Substitutions in a minibinder against a DUF3168 domain-containing protein

The target is a DUF3168 domain-containing protein from Hyphomicrobiales.

Target sequence: MSAAHDLQAAIVAALKADTELVALLGDADRVLDRVPPGRDFPFIAIGRTSIRDWSTDDRTGGEHLVTLRCWSRATSRAEVLAVAERMTAALEGLTGVRGDTRIVSLEPVSSDHGYEPADRAWRATLRFRSLTEPA

Starting minibinder sequence: SEEEELEEISDEEYERLEEEFYNNAVEFFDYVEKGYILNEKGEFVYDPEVAKEPEKVSLETLLKTFIRAKRAQ

Modelled complex:
């Protein structure tokens, strides 16, 4: 499996295992790579295309930009920020072997948030840098 | 072709289109839940199989279709 696939799987597993994040979301199935059933808010979206090889280095390890997004329809930004903060806490410093990939590091790079009028929802966008190497 | 699409998109253009997709993502999800799926022309078209099981539509597939449609315009 590709490093991006293995990294996505590790991130999804870490998010679903975090009991405080799951409590904020209401259900671990609010961490999604598919169209959300019933438009249940809040939710987190991640798929393999949210993980981009960012390095120009040739082939002994990888550097990835990982983009994660969450949405909330609460009346203020407080819920989306609480979800985003907990996502960061669950993921910061993640390491280990998944499939054929060793995750060397996963560190926050930036975050932003805003209200999206078309969706009538608050959205936060989180970016992480990950270093990987063959396991 | 798949090869032509991959070779012609810059990282900057990909990220711009991905951001455009996600800025409207909840609206797109609402269409899919109602049985509409994005085609290669960028139009939401009714599909009875999607209507039966909208949860089978992956975000990856929907995003890639959106990007291809935007690049074809």
């Amino acid at each position: 499996m590709s490093a991006a696939h293995d990294l996505q799987a590790a991130i999804v597993a870490a998010l679903k295992a975090d009991t405080e994040l799951v409590a904020l979301l209401g259900d671990a199935d609010r961490v999604l790579d598919r169209v959300p059933p019933g438009r249940d808010f809040p939710f987190i979206a991640i798929g393999r295309t949210s993980i981009r090889d960012w390095s120009t280095d040739d082939r002994t390890g990888g550097e990835h930009l990982v983009t994660l997004r969450c949405w909330s329809r609460a009346t203020s930004r407080a819920e989306v920020l609480a979800v985003a903060e907990r996502m960061t806490a669950a993921l910061e410093g993640l390491t280990g072997v998944r499939g054929d990939t060793r995750i060397v590091s996963l560190e926050p790079v930036s975050s932003d948030h805003g209200y999206e009028p078309a969706d009538r929802a608050w959205r936060a966008t989180l970016r992480f840098r990950s270093l990987t190497e063959p396991a | 072709s798949e090869e032509e699409e991959l070779e012609e998109i810059s990282d900057e253009e990909y990220e711009r289109l991905e951001e455009e997709f996600y800025n409207n993502a909840v609206e797109f999800f609402d269409y899919v839940e109602k049985g509409y799926i994005l085609n290669e022309k960028g139009e939401f078209v009714y599909d009875p199989e999607v209507a039966k099981e909208p949860e089978k539509v992956s975000l990856e597939t929907l995003l890639k279709t959106f990007i291809r449609a935007k690049r074809a315009q």

All structures and binding changes here come from a computational model judging predicted interfaces, not from measurement.

1. Y22F/N23R alters the binder's helix 1. Tyr22 rests against target Arg69 and Trp71, and both it and Asn23 hydrogen-bond to target Arg123. On this prediction, the pair would make binding stronger, and the variant becomes the parent. Phe22 keeps the ring contacts, Arg23 only brushes the target around Glu116, and both hydrogen bonds go. The ring seems to matter more than those bonds, though neither substitution can be credited alone.

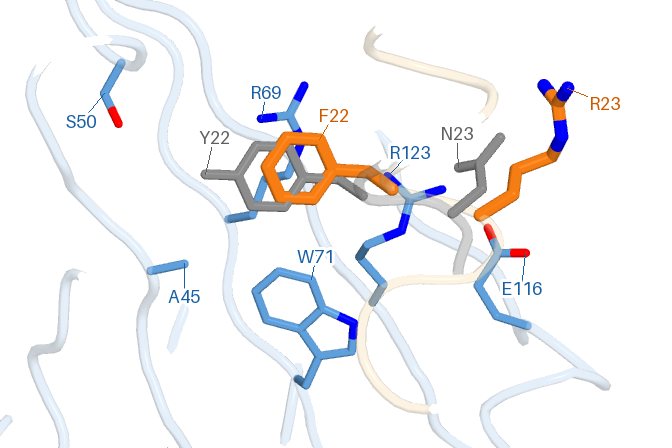
Y22F/N23R near target Arg69, Trp71, Glu116 and Arg123, with old side chains gray, new ones orange and target residues blue. Throughout, dashed lines are the polar contacts of just the one model drawn; the text follows the consensus of the predictions, so the two can differ.

2. F22Y/E33P returns a hydroxyl to the ring beside target Arg69 and Trp71 and replaces Glu33, a helix 1 residue that grazes target Pro36, Gly38 and Arg39. Consider this pair, which tends to worsen predicted binding greatly, so the parent stays. Tyr22 keeps the ring contacts and Pro33 meets target Val35, but binder Glu27 loses its backbone hydrogen bond to target Asp119. Proline lacks an amide hydrogen and may disturb the helix.

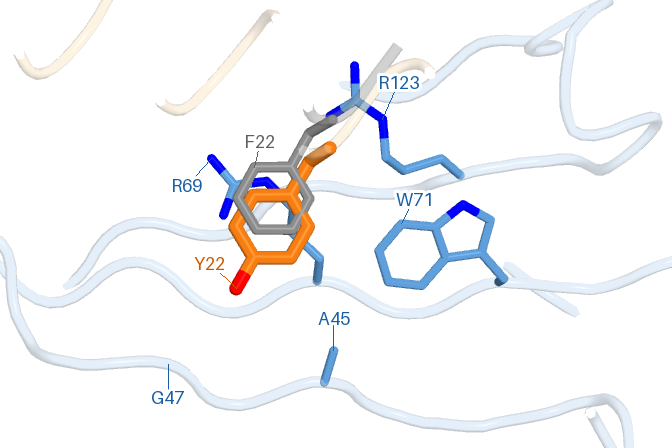
F22Y beside target Arg69, Trp71 and Arg123.

3. E55Q/L59Y changes loop residue Glu55, which skims target Arg34 and Val35, and Leu59 in helix 3, whose backbone bonds to that of target Asp33. In the model, it may render the binder far less potent at binding than the parent, and it is dropped. Tyr59 spreads over target Leu32 through Pro36 and Ala45, and hydrogen-bonds to the Arg34 backbone. Meanwhile binder Asp11 and Tyr14 lose target Arg52, so fitting the larger ring may cost contacts elsewhere.

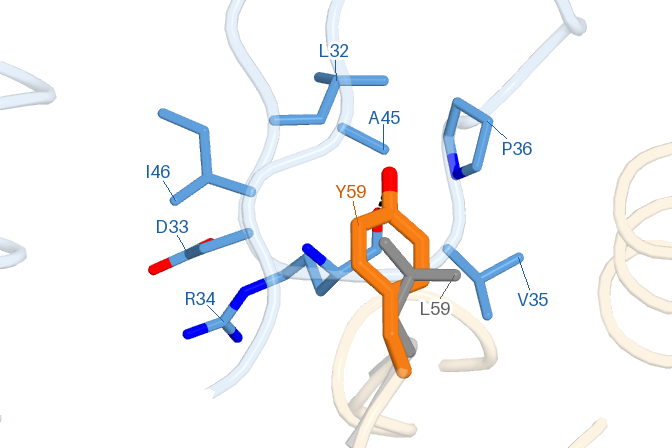
L59Y with target Leu32 through Pro36 and Ala45.

4. E55D/S58A shortens binder loop residues with only faint contacts: Glu55 with target Arg34 and Val35, and Ser58 with target Asp33 and Arg34. On this prediction, binding would be much weaker, and the parent stands. The model cannot place the variant reliably. Such light contacts do not explain this, although a serine just before a helix can stabilize its first turn.

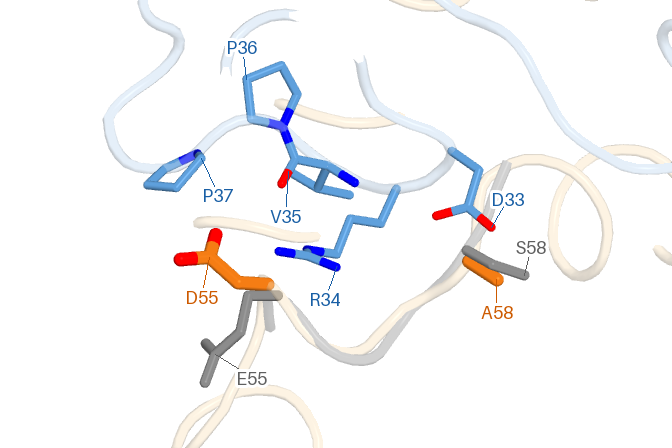
E55D/S58A laid onto the parent's pose, beside target Asp33 through Pro37.

5. E55S/L59Q again replaces binder Glu55, at the edge of target Arg34 and Val35, and Leu59, backbone-bonded to target Asp33. Consider this combination, which tends to improve computed binding and is carried forward. Ser55 stays peripheral, while Gln59 lies against target Arg34 and hydrogen-bonds to the Val35 backbone. Binder Phe29 and Pro54 also engage target Arg34, though binder Val57 loses its backbone pairing with target Val35. A rearranged grip on this target loop may account for the gain.

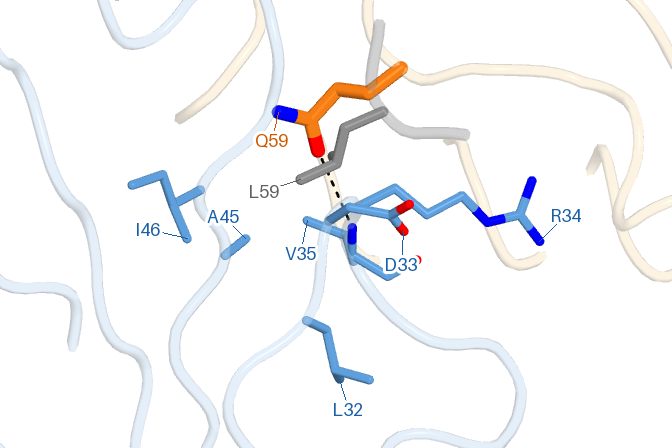
L59Q among target Asp33, Arg34, Val35 and Ala45.

6. E15R/E60S removes acids from the binder's helices 1 and 3. Glu15 lightly meets target Arg52 and Leu65, and Glu60 sits against target Arg48 and Thr49. The pair may leave the binder much less potent in predicted binding, and it is not kept. No dependable bound arrangement emerges. Making the binder more positive next to target arginines is a plausible cause.

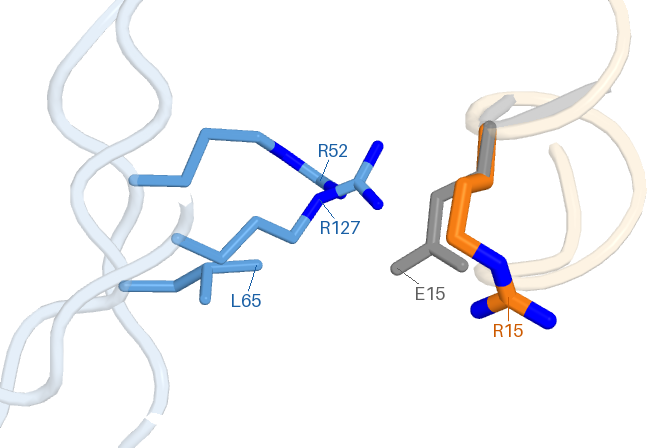
E15R laid onto the parent's pose, near target Arg52, Leu65 and Arg127.

7. A25R/V26D puts charges into helix 1. Both old residues make backbone hydrogen bonds to target Asp119, and Val26 also nestles against target Arg39, Phe41 and Asp119. On this prediction, the substitutions would weaken binding sharply, so the parent remains. The variant's position on the target is uncertain. An aspartate probably suits neither the target's aromatic Phe41 nor its acidic Asp119, and binder Arg25 may crowd the site.

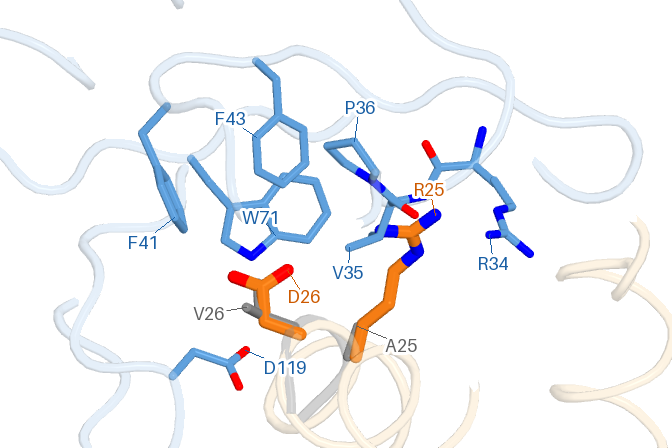
A25R/V26D laid onto the parent's pose, with target Phe41, Phe43, Trp71 and Asp119.

8. V57Y/Q59E changes binder loop residue Val57, which has a backbone hydrogen bond to target Arg34, and Gln59, which contacts that arginine and the target's Val35 backbone. Consider this pair, which tends to make modelled binding far worse and is discarded. Both new residues make only glancing contact, and binder Glu60 and Leu63 leave target Thr49. Glutamate cannot donate a side-chain hydrogen bond as glutamine can, which may help loosen helix 3.

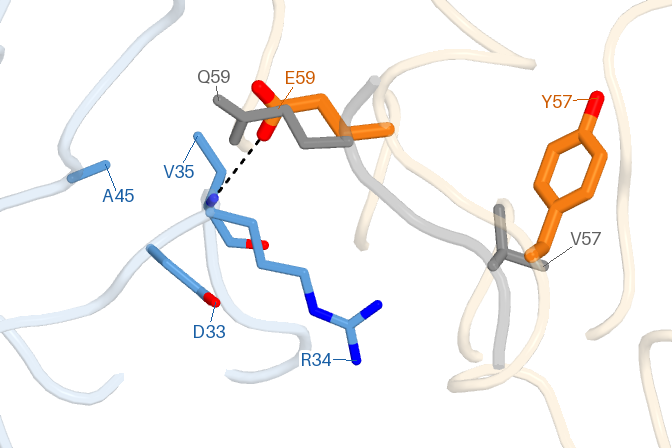
V57Y/Q59E near target Asp33, Arg34, Val35 and Ala45.

9. E27V/Q59L replaces Glu27 in helix 1, backbone-bonded to target Asp119, and Gln59, which engages target Arg34 and Val35. By the model's estimate, it may render the binder more potent at binding, and it becomes the parent. Val27 keeps the backbone bond and adds contact with target Ala118. Leu59 pairs with the target's Asp33 backbone again and lies against Asp33, Arg34 and Ala45, while binder Phe29 gains target Pro36 and Phe43. Better nonpolar contact and removal of an acid near target Asp119 may both contribute.

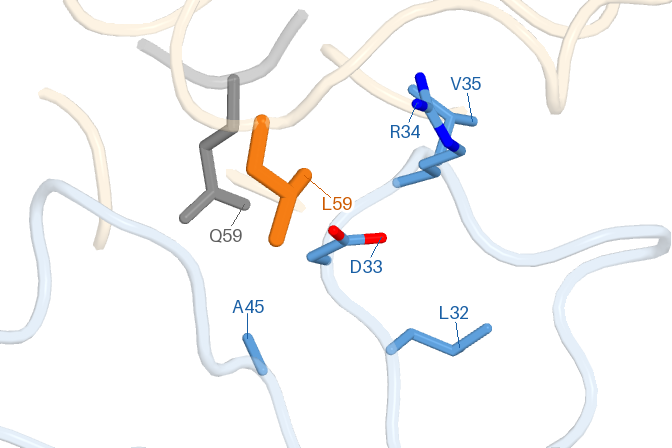
Q59L with target Asp33, Arg34, Val35 and Ala45.

10. E60G/L62F alters helix 3, where Glu60 leans on target Arg48 and Thr49 and Leu62 just reaches target Val35. On this prediction, the pair would make binding weaker, and the parent is retained. Phe62 settles against target Val35, but Gly60 has no lasting contact, and binder Glu15 loses its salt bridge to target Arg52. The added ring apparently cannot offset these losses, and glycine may also destabilize the helix.

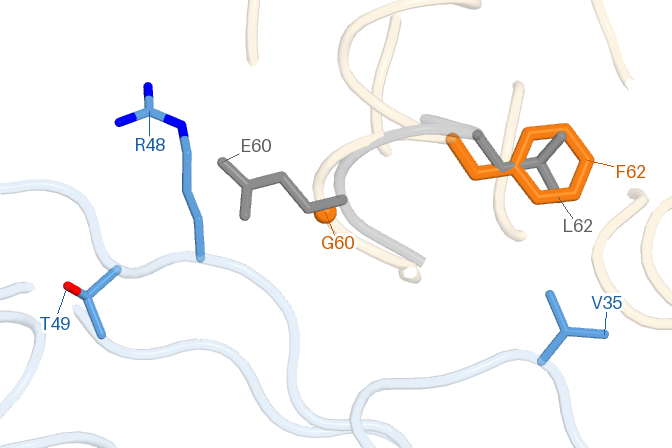
E60G/L62F beside target Val35, Arg48 and Thr49.

11. E33L/P54I replaces binder Glu33, which hydrogen-bonds to the backbone of target Gly38, and loop residue Pro54, which grazes target Val35. Consider these substitutions, which tend to reduce expected binding severely and are not kept. Leu33 contacts target Val35 and Pro37, while Ile54 finds no steady partner. Binder Lys56 loses its backbone bond to target Arg34, and binder Tyr14 and Glu15 lose target Arg52. Giving up a polar anchor and the proline's rigidity may outweigh the new contacts.

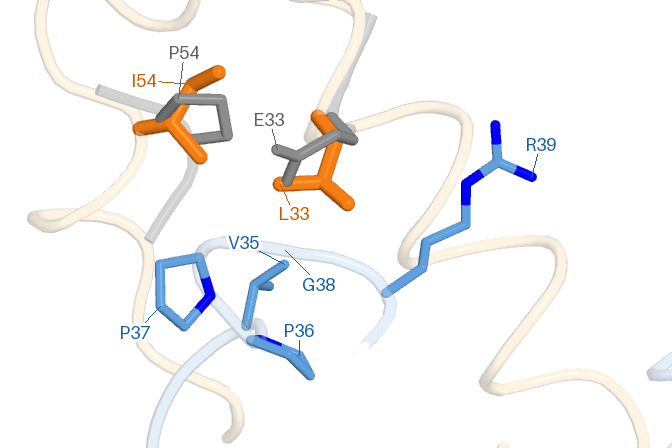
E33L/P54I along target Val35 through Arg39.

12. Y14V/E19H changes helix 1, where Tyr14 lies against target Arg52 and Glu19 forms a salt bridge with target Arg123, close to the like-charged Glu116. The pair may render the binder far less potent in computed binding, so the parent stays. Val14 still reaches target Arg52, but His19 holds no contact and the binder shifts. The salt bridges from binder Glu15 and Glu18 to target Arg52 and Arg69 break, suggesting that this stretch helps set the helix's position.

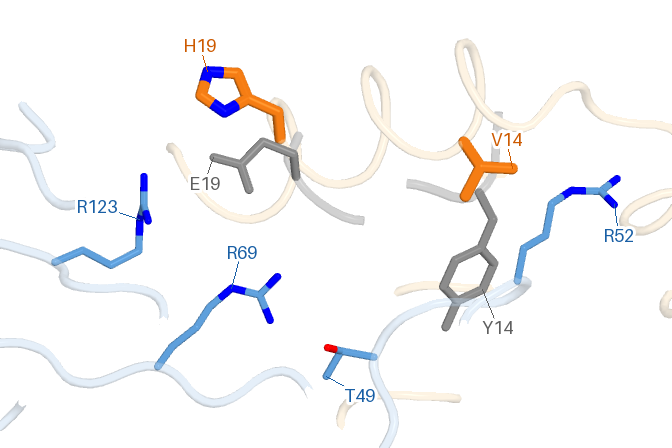
Y14V/E19H with target Arg52, Arg69 and Arg123.

13. S55F/V57W brings large aromatics into the binder's loop. Ser55 skims target Arg34 and Val35, while Val57 rests on that valine and pairs with its backbone. On this prediction, binding would be far weaker, and the variant is set aside. The model finds no convincing placement for it. The rings may be too bulky for the backbones to approach closely.

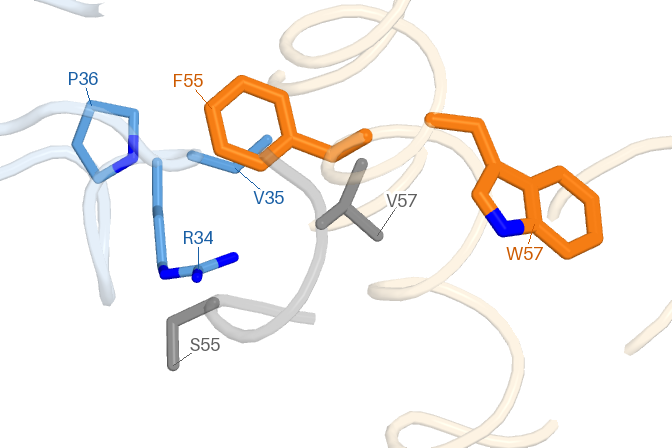
S55F/V57W laid onto the parent's pose, beside target Arg34, Val35 and Pro36.

14. R23Y/V57D replaces binder Arg23, which lies against target Glu116, and Val57, the backbone partner of target Val35. Consider this variant, which tends to bind much worse in the model and leaves the parent in place. Its bound position is unresolved. Tyrosine removes a positive charge beside an acid, and aspartate puts a charge against a nonpolar side chain, so either could be responsible.

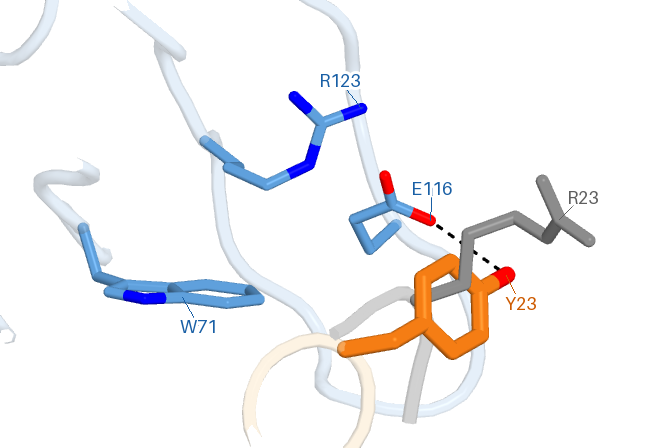
R23Y near target Trp71, Glu116 and Arg123.

15. F22Y/V26P alters helix 1, where Phe22 contacts target Arg69 and Trp71, and Val26 fits against target Phe41, Trp71 and Asp119, with a backbone bond to the aspartate. As modelled, it may make the binder much less potent at binding, and it is dropped. Tyr22 keeps the ring contacts, but Pro26 loses target Phe41 and the hydrogen bond. Helix distortion by proline is a likely cause, though the hydroxyl's effect is not isolated.

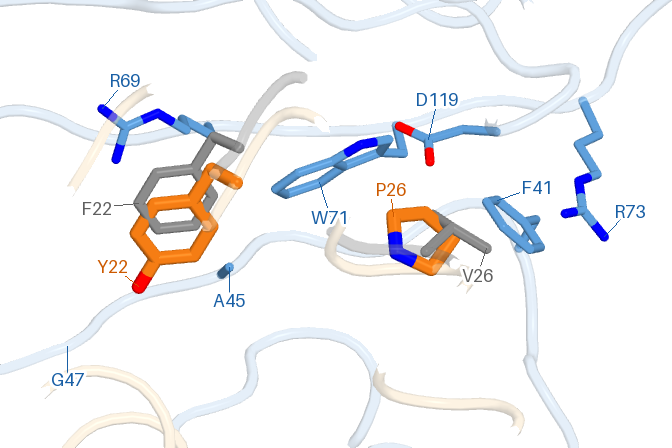
F22Y/V26P among target Phe41, Arg69, Trp71 and Asp119.

16. E15Q/L62I neutralizes binder Glu15, salt-bridged to target Arg52, and reshapes Leu62, at the fringe of target Val35. On this prediction, the pair would make binding weaker, so the parent stands. Gln15 merely brushes target Leu65, Ile62 makes no persistent contact, and binder Leu63 loses target Thr49. The missing salt bridge plausibly explains part of the decline.

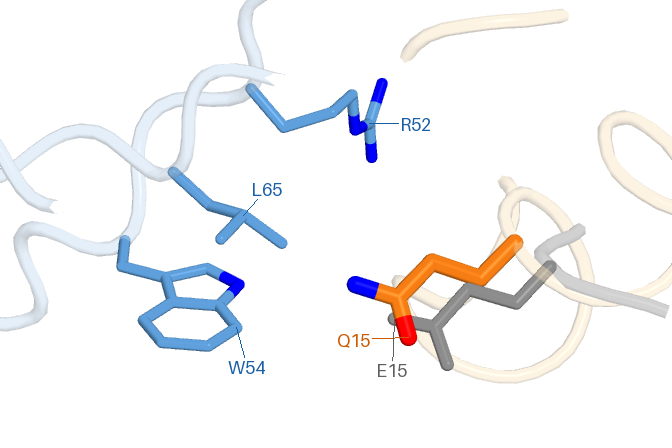
E15Q beside target Arg52, Trp54 and Leu65.

17. V27A/P54K trims binder Val27, which contacts target Ala118 and bonds through its backbone to Asp119, and replaces Pro54, in slight contact with target Val35. Consider this pair, which tends to worsen predicted binding greatly and is not carried forward. Ala27 and Lys54 hardly reach the target, and binder Glu15, Arg23 and Ala25 lose their links to target Arg52, Glu116 and Asp119, respectively. A less well seated helix or a more flexible loop could be the cause.

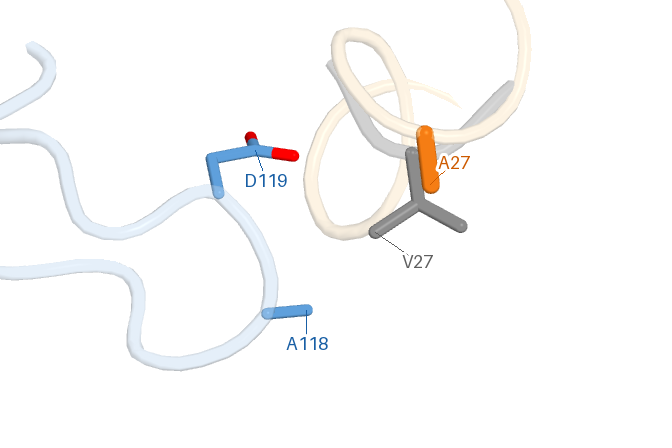
V27A next to target Ala118 and Asp119.

The best design overall is variant 9, with far better predicted binding than the start and a confidently modelled interface. It carries Y22F/N23R/E27V/E55S, with position 59 back at leucine.

Final sequence: SEEEELEEISDEEYERLEEEFFRNAVVFFDYVEKGYILNEKGEFVYDPEVAKEPSKVSLETLLKTFIRAKRAQ

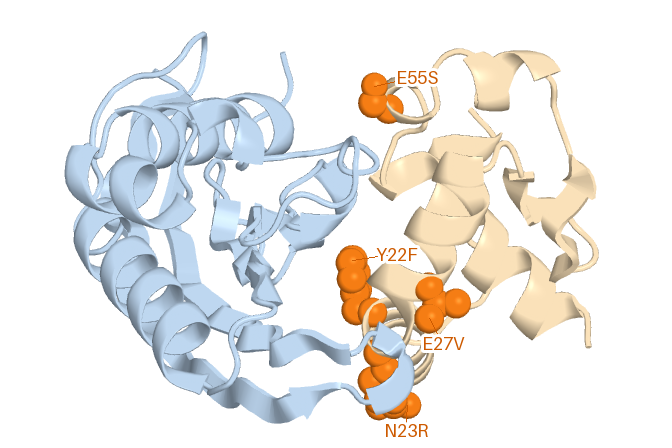
The final complex, with the target pale blue, the binder pale orange and side chains that differ from the start as orange spheres.

Because substitutions come in pairs, preferences at single positions are inferences. Along helix 1, the predictions favor acids facing the target's arginines: binder Asp11 and Glu15, supported by Tyr14, at Arg52, binder Glu18 at Arg69, binder Glu19 at Arg123 and binder Asp30 at Arg39. They also favor a nonpolar center, with binder Phe22 on target Arg69 and Trp71, Val26 on target Phe41 and Trp71, Val27 on target Ala118, and Phe29 and Val32 around target Val35. Binder Arg23 beside target Glu116, backbone bonds from positions 25 to 27 to target Asp119, and the bond from Glu33 to target Gly38 complete this face.

In the binder's loop and helix 3, the predictions favor Pro54, small serines at 55 and 58, and a compact Val57 paired with target Val35. Position 59 accommodates leucine or glutamine, and Glu60 suits target Arg48 and Thr49. They disfavor variants that put proline or glycine at these helical contacts, remove the acids near target arginines, add charge at 25 and 26, or bring large aromatics or acids to 57 or 59. A new local contact is not expected to strengthen binding when it costs anchors elsewhere on the interface.